# Fitting a minibinder to ComJ

The binder covers a surface of competence protein J (ComJ), from an unclassified Roseateles, made mostly of loops and strands, where aromatic side chains lie among acidic residues and arginines. The binder itself is a helical protein of 87 residues. Every binding verdict here is computed from a predicted structure, and nothing is measured.

Target sequence: MPLLHRASLVVFADYFQFYIASVGANWSAPEDWSDDDLRNGGKVTESVVAIAPVSNMDVPVEVEVFTEEQTIDLGSFDHAFSCSLRLETGHLQLHECTGPERLFLSVSAGDYQVVVLFSGLERIGAHGLAGKDSYKIALWPGSPQDFKVLKQWTGDWRN

Starting binder: MKKEELIKRIEQIMEQFKIKDSRIKNGFRQIIKMIQNGELNEEVLEYLKEKRKERGKENPESELVKLSLDIFEEIAKAYIEVMREEK

The two are predicted to dock like this:
Amino acid sequence: MPLLHRASLVVFADYFQFYIASVGANWSAPEDWSDDDLRNGGKVTESVVAIAPVSNMDVPVEVEVFTEEQTIDLGSFDHAFSCSLRLETGHLQLHECTGPERLFLSVSAGDYQVVVLFSGLERIGAHGLAGKDSYKIALWPGSPQDFKVLKQWTGDWRN
Amino acid sequence: MKKEELIKRIEQIMEQFKIKDSRIKNGFRQIIKMIQNGELNEEVLEYLKEKRKERGKENPESELVKLSLDIFEEIAKAYIEVMREEK
Repeated sequence: MPLLHRASLVVFADYFQFYIASVGANWSAPEDWSDDDLRNGGKVTESVVAIAPVSNMDVPVEVEVFTEEQTIDLGSFDHAFSCSLRLETGHLQLHECTGPERLFLSVSAGDYQVVVLFSGLERIGAHGLAGKDSYKIALWPGSPQDFKVLKQWTGDWRN
Repeated sequence: MKKEELIKRIEQIMEQFKIKDSRIKNGFRQIIKMIQNGELNEEVLEYLKEKRKERGKENPESELVKLSLDIFEEIAKAYIEVMREEK
């Protein structure tokens, strides 16, 4: 079966950021975000994918790891980007900007292709409470690829 | 006016804490944008305060979480001082 892991969780998007990363003691977050980086919705290194939610609140997040590349219908999402993540030890973590770790997964070591999918972006905080944005992250083994926006949201990225 | 005064206070807070962590710096940039867009209010601040307190309880040994809590308390104080002075 192509699906290895599915985890649904609530992440506090503190400072409009959370991360999926290769487990390692001294990784560094991507730095020097430009306005374009913010409109891309994320920024990456070899071992870290920084995801930039449009709200600074609790957001639903789903992480799925597959054995092989998946076809994703982008029409159901507001924004999407693809990138790569090197899991040298086969350990993936998701953690909030300032901590804590919210998810830890053991997978096959190697290079992964990553797709990050954004939903519910149109009116964050419209009712003065938590926004309705949500995030899905799909990973599968695959050769490294450059960061690429697959579908661009044209709303207000706060820049 | 109020927005500009609040942004100045937030910049002073950044200087006061000698913020070097890129994650927190990026977060400050976003908070300033929220102020510019009229998206920050007392309800949002209270929500964020409670969430950070909750995270502090879950991670009592994290120096980054402790720092984030201290910074946010100063932001919340600055908001109240600035926004309530010119009702």

Each candidate is made from the current lead, initially the starting design, and compared with it. All mutations are in the binder, and target residues are marked as such.

## Candidate 1: R52->V

R52, on helix 3, forms a salt bridge with target D14. What happens when valine replaces it?

Prediction: The mutation is expected to weaken binding, so R52 stays. No reliable pose emerges, but a short hydrocarbon side chain probably leaves the target's aspartate without a polar partner.

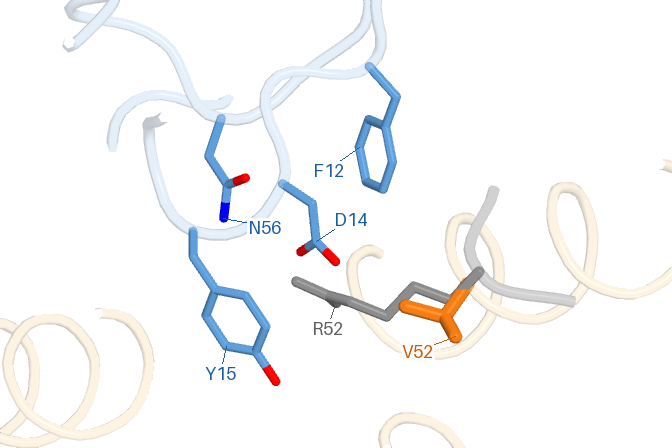
R52->V near target F12, D14, Y15 and N56, with the old side chain gray, the new one orange and target residues blue. Each close-up shows one of several predicted models, with close polar atoms joined by dashes; a bond that most other predictions lack is treated as absent in the text.

## Candidate 2: R23->A, R29->E, Y47->H, R55->F

On helix 2, R23 hydrogen-bonds to target Q17 and C97, and R29 pairs with target D35. On helix 3, Y47 contacts target M57 and D58, and R55 pairs with target E96. How does replacing all four affect binding?

Prediction: Modelled affinity is far lower, and the set is dropped. The binder's placement is uncertain. Removing arginines from acidic partners is a plausible cause, though no single mutation can be blamed.

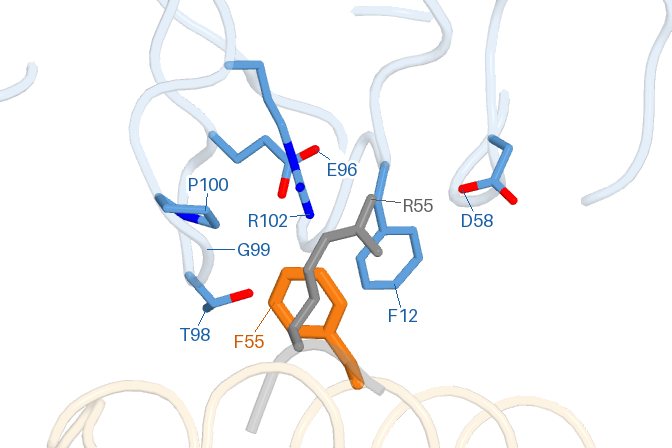
R55->F beside target F12, E96, P100 and R102.

## Candidate 3: R52->Q

Can glutamine, polar but neutral, stand in for the arginine paired with target D14?

Prediction: Computed affinity is lower, and the current lead stands. Without a trustworthy pose, one can only infer that polarity alone is not enough here.

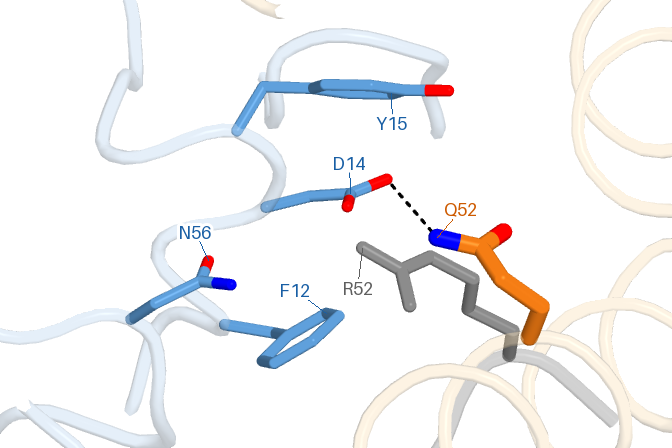
R52->Q with target F12, D14, Y15 and N56.

## Candidate 4: E43->S, K51->L, R52->D, S68->W

On helix 3, E43 grazes target G128 and L129, while K51 and R52 pair with target D58 and D14. S68, on helix 4, hydrogen-bonds to target Y15. What do these mutations do together?

Prediction: They are predicted to weaken binding greatly and are discarded. The new contacts are unresolved. Likely burdens include lost salt bridges, an aspartate facing target D14 and a bulky tryptophan in a serine's space.

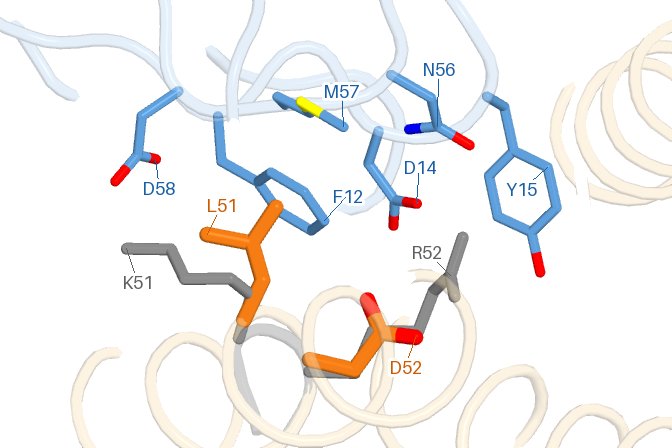
R52->D and K51->L, laid onto the earlier pose, near target F12, D14 and D58.

## Candidate 5: R52->P

What if proline takes the helical position opposite target D14?

Prediction: Expected affinity is lower, so arginine remains. The complex cannot be modelled with confidence. Proline offers the aspartate no hydrogen bond and may also distort helix 3.

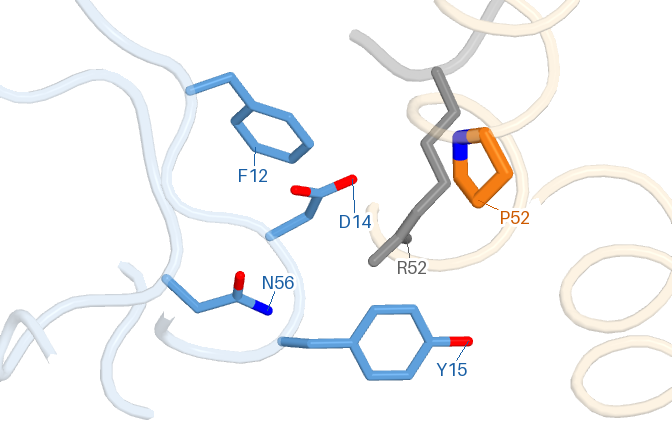
R52->P alongside target F12, D14, Y15 and N56.

## Candidate 6: R23->W, E58->Q

R23 lies against target C97 and makes a backbone hydrogen bond with target Q17. E58, on helix 3, brushes target P100 and R102. How do tryptophan and glutamine compare?

Prediction: The pair is computed to weaken binding and is set aside. No dependable pose explains why. Tryptophan may fit poorly, or neutralizing E58 may remove an attraction to target R102.

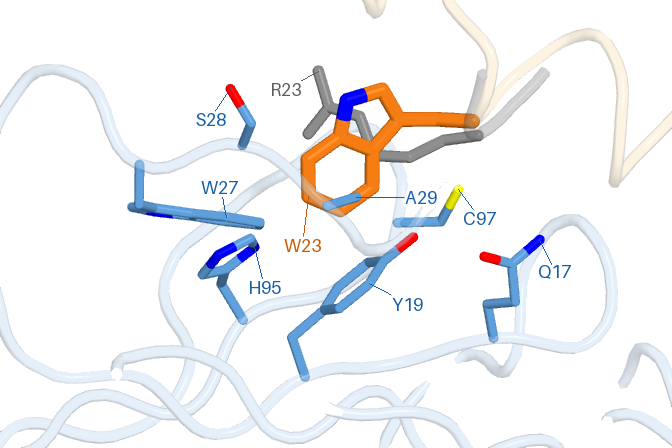
R23->W, superimposed on the earlier pose, near target Q17, Y19, A29 and C97.

## Candidate 7: R23->D, N26->R, L48->Y

R23 contacts target Q17 and C97, its helix 2 neighbour N26 rests on target W33, and L48 on helix 3 meets target F12 and N56. What is the net effect of changing them?

Prediction: Modelled affinity is about the same, and the current lead is retained. D23 hydrogen-bonds to target Q17, R26 lies against target F16 and L38, and Y48 adds a hydrogen bond to the backbone of target N56. However, R29 loses its salt bridge to target D35, so gains and losses may cancel.

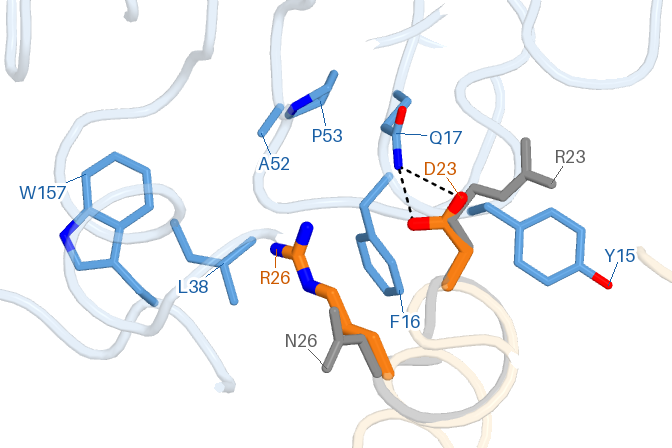
R23->D and N26->R near target Y15, F16, Q17 and L38, with the old binder laid onto the new pose.

## Candidate 8: I31->L, M34->L, V44->N

On helix 2, M34 rests on target F16, which I31 only skims. V44, on helix 3, hardly reaches target M57. What follows from two leucines and an asparagine?

Prediction: The set is predicted to strengthen binding and becomes the current lead. L31 has no persistent contact, but L34 meets target G128, L129 and R158. N44 hydrogen-bonds to the backbone of target H127 and, like binder L40, touches target L129. Covering this loop's leucine probably helps, although the mutations cannot be credited separately.

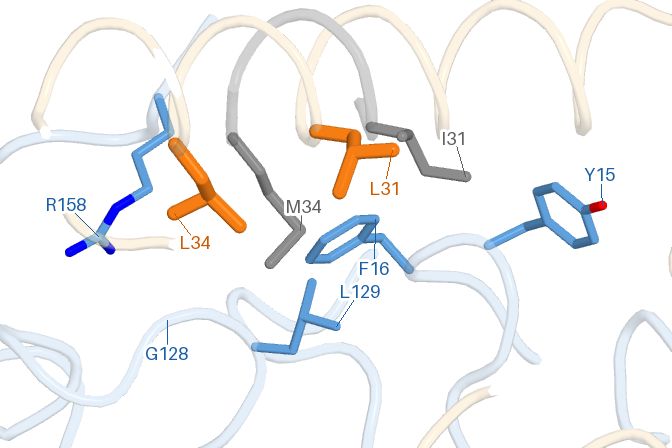
M34->L and I31->L with target F16, G128, L129 and R158.

## Candidate 9: N26->F, N44->S

N26 touches target W33, while N44 contacts target H127 and L129. How do an aromatic ring and a smaller polar group fare?

Prediction: Computed affinity is higher, and both mutations carry forward. F26 nestles among target F16, Q17, W33 and L38. S44 keeps the contact with target L129 but loses the hydrogen bond. Filling a largely hydrophobic pocket is the likelier source of the gain, though N26->F is not tested alone.

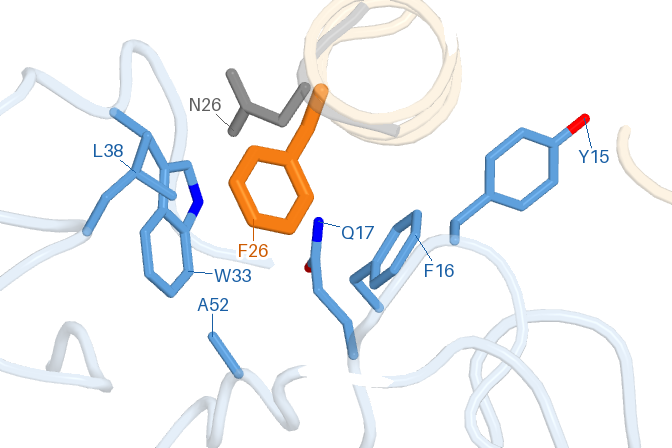
N26->F among target F16, Q17, W33 and L38.

## Candidate 10: I24->V, E39->S, E58->S, L64->V

I24, on helix 2, touches target Y15. Loop residue E39 pairs with target R158, and E58 now pairs with target R102. L64, on helix 4, covers target C97 and T98. What does shortening all four do?

Prediction: It is expected to weaken binding sharply, and the candidate is dropped. V24 still touches target Y15, but both salt bridges vanish and V64 scarcely reaches target T98. Together these losses probably account for the decline.

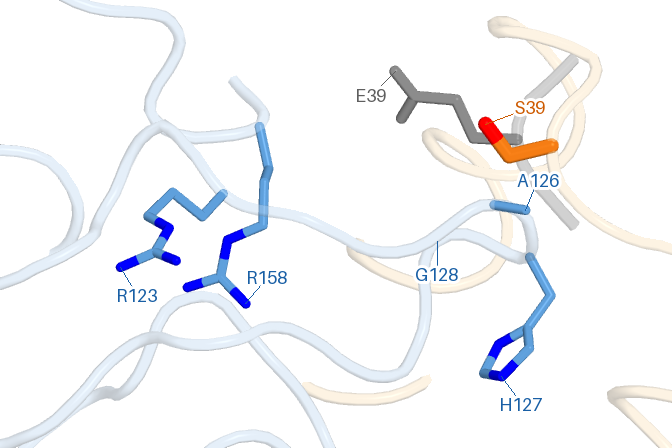
E39->S near target R123, H127, G128 and R158.

## Candidate 11: L48->F, E58->R

L48 sits against target F12 and L129, and E58 pairs with target R102. What comes of a larger hydrophobic residue plus a charge reversal?

Prediction: Modelled affinity is much lower, so neither is kept. F48 contacts target N56, M57 and L129 but leaves target F12. R58 gains a salt bridge to target E96 while approaching the positive target R102. Repulsion, altered packing or both may outweigh the new pairing.

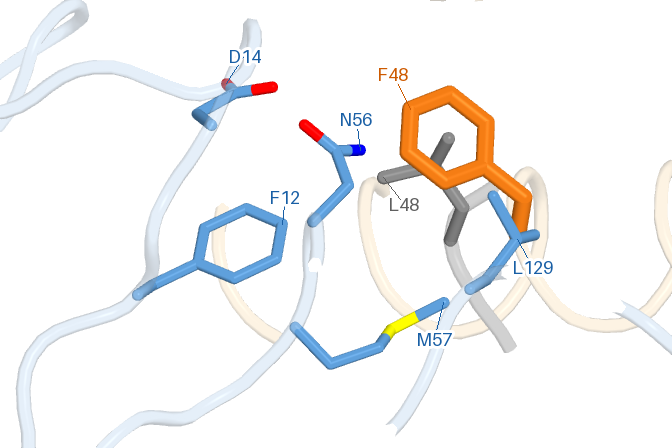
L48->F amid target F12, N56, M57 and L129.

## Candidate 12: F26->Y, L40->F, L64->I

F26 occupies the pocket by target W33, loop residue L40 touches target L129, and L64 covers target C97 and T98. Do these fairly conservative swaps matter?

Prediction: They are computed to weaken binding and are not adopted. Y26 retains target F16 and L38 but loses target Q17 and W33, while F40 and I64 make only glancing contacts. Shape seems to count as well as hydrophobicity.

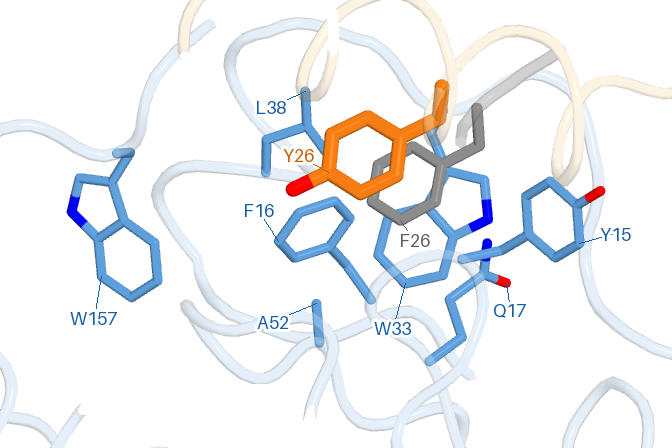
F26->Y beside target F16, Q17, W33 and L38.

## Candidate 13: R52->H

R52 now lies against target F12 and Y15 while pairing with target D14. How does histidine do here?

Prediction: Expected affinity is higher, and H52 joins the current lead. It rests on target F12 and hydrogen-bonds to target D14, so a salt bridge is not required. Its compact ring may combine packing and hydrogen bonding better than valine, glutamine or proline, although those are tested in the starting design.

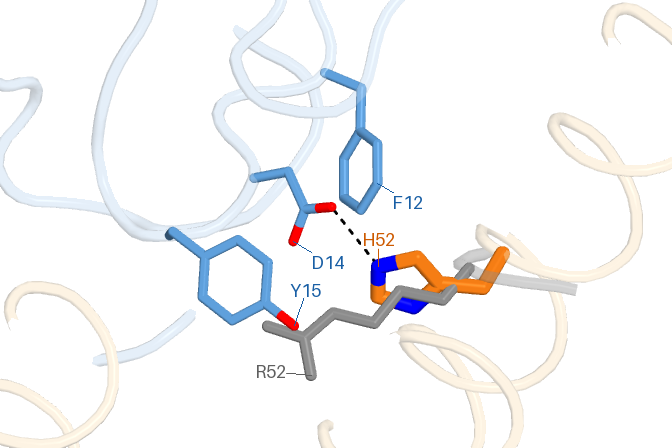
R52->H with target F12, D14 and Y15.

## Candidate 14: K33->R

K33, on helix 2, lies along target R158. What changes with a bulkier group of the same charge?

Prediction: The mutation is predicted to weaken binding, so lysine stays. R33 adds a hydrogen bond to the backbone of target N159, while binder Q30 loses touch with target R158. These contacts do not clearly explain the result.

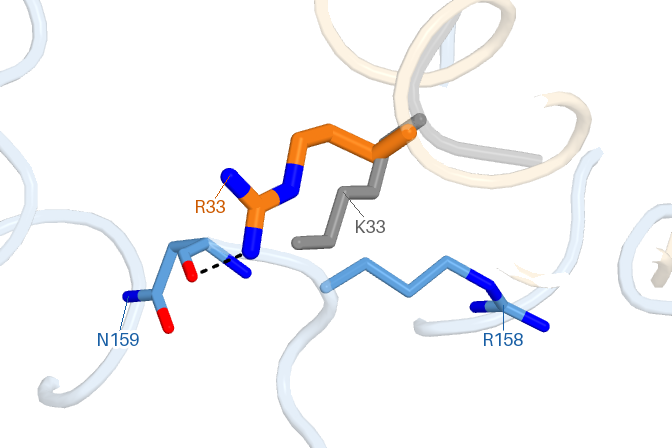
K33->R next to target R158 and N159.

## Candidate 15: Y47->M

Y47 rests on target M57 and hydrogen-bonds to target D58. What is the effect of methionine?

Prediction: Modelled affinity is higher, and M47 is kept. It still touches target M57 but gives up the hydrogen bond. No new contact accounts for the gain; a flexible nonpolar chain may simply fit better.

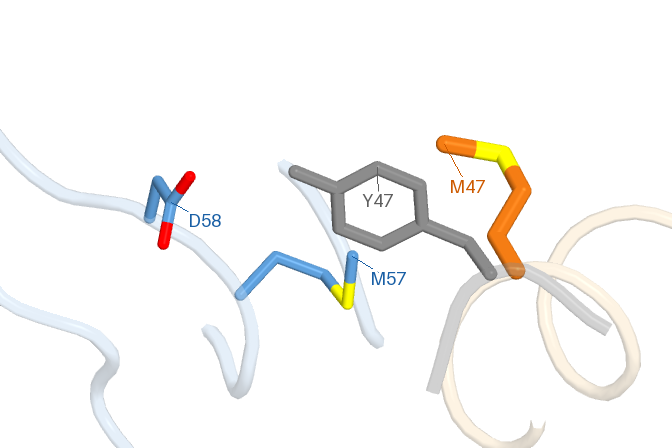
Y47->M by target M57 and D58.

## Candidate 16: M14->L, S22->G, I24->V, N37->K

M14, on helix 1, has no lasting target contact. On helix 2, S22 touches target E31, I24 touches target Y15, and N37 grazes target D156 and R158. How does this combination fare?

Prediction: It is expected to strengthen binding, and all four carry forward. G22 makes a backbone hydrogen bond to target E31, and K37 forms a salt bridge with target D156. V24 stays on target Y15, and L14 remains off the interface. The new polar links plausibly help, even though binder D21 now lies near the like-charged target E31.

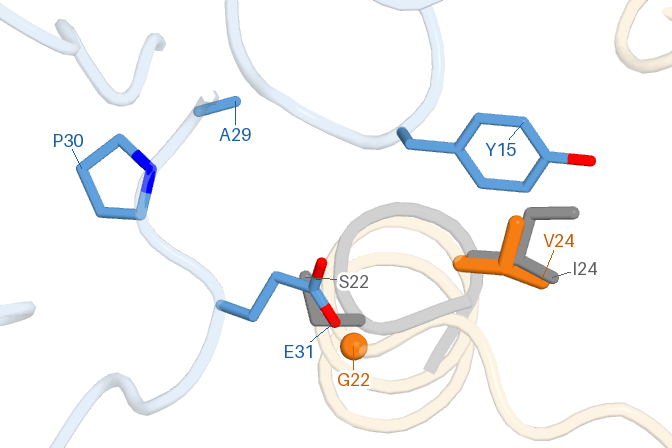
S22->G and I24->V with target Y15, A29, P30 and E31.

## Candidate 17: R29->K, S62->K, F72->L

R29 now hydrogen-bonds to the backbone of target W33, loop residue S62 skims target T98, and F72 on helix 4 meets target Y15. What do two lysines and a leucine bring?

Prediction: Computed affinity is far lower, leaving the current lead in place. None of the new residues holds a steady contact, and G22 loses its bond to target E31. Lysine and leucine probably lack the reach of the groups they replace.

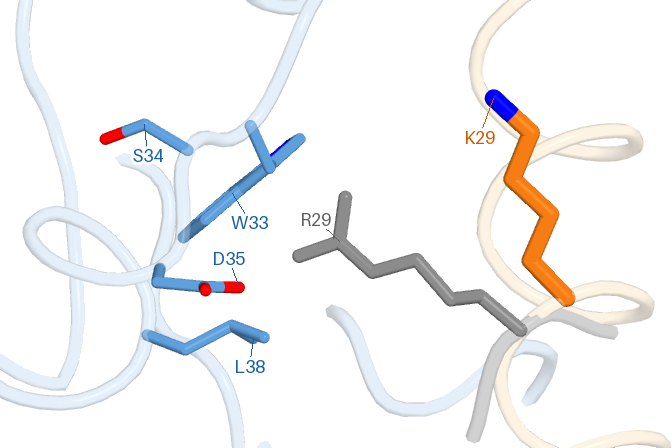
R29->K near target W33, S34, D35 and L38.

## What ComJ wants from a binder

Candidate 16 is the best design overall, with far higher predicted affinity than the start. It carries M14->L, S22->G, I24->V, N26->F, I31->L, M34->L, N37->K, V44->S, Y47->M and R52->H.

Final binder: MKKEELIKRIEQILEQFKIKDGRVKFGFRQLIKLIQKGELNEESLEMLKEKHKERGKENPESELVKLSLDIFEEIAKAYIEVMREEK

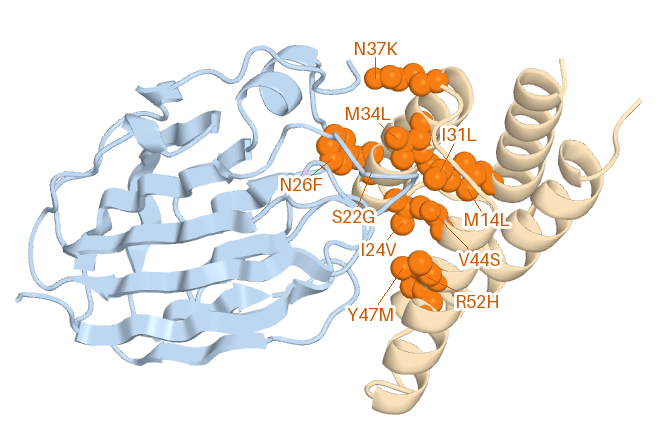
The final complex, with the target pale blue, the binder pale orange and side chains that differ from the start as orange spheres.

The predictions favor a hydrophobic centre built from helices 2 to 4. Binder F26 fills the pocket of target F16, W33 and L38, while binder V24, F28 and F72 surround target Y15, with the small S68 supplying a hydrogen bond. Leucines at binder positions 40 and 48 cover target L129. The clearest preferences, each isolated by a single mutation, are methionine at 47 against target M57 and histidine at 52 against target F12 and D14.

Around this centre, they favor complementary charges: binder K37, K51 and R55 face target D156, D58 and E96, and binder E39 and E58 face target R123 and R102. Binder G22 and R29 add hydrogen bonds. Support for these choices comes from contacts and combined mutations, so it is less direct.

The predictions disfavor valine, glutamine or proline at binder position 52, and arginine at 33. More tentatively, they argue against removing the acids at 39 and 58, reshaping the leucines at 40 and 64, adding a hydroxyl to F26, or shortening R29 and F72.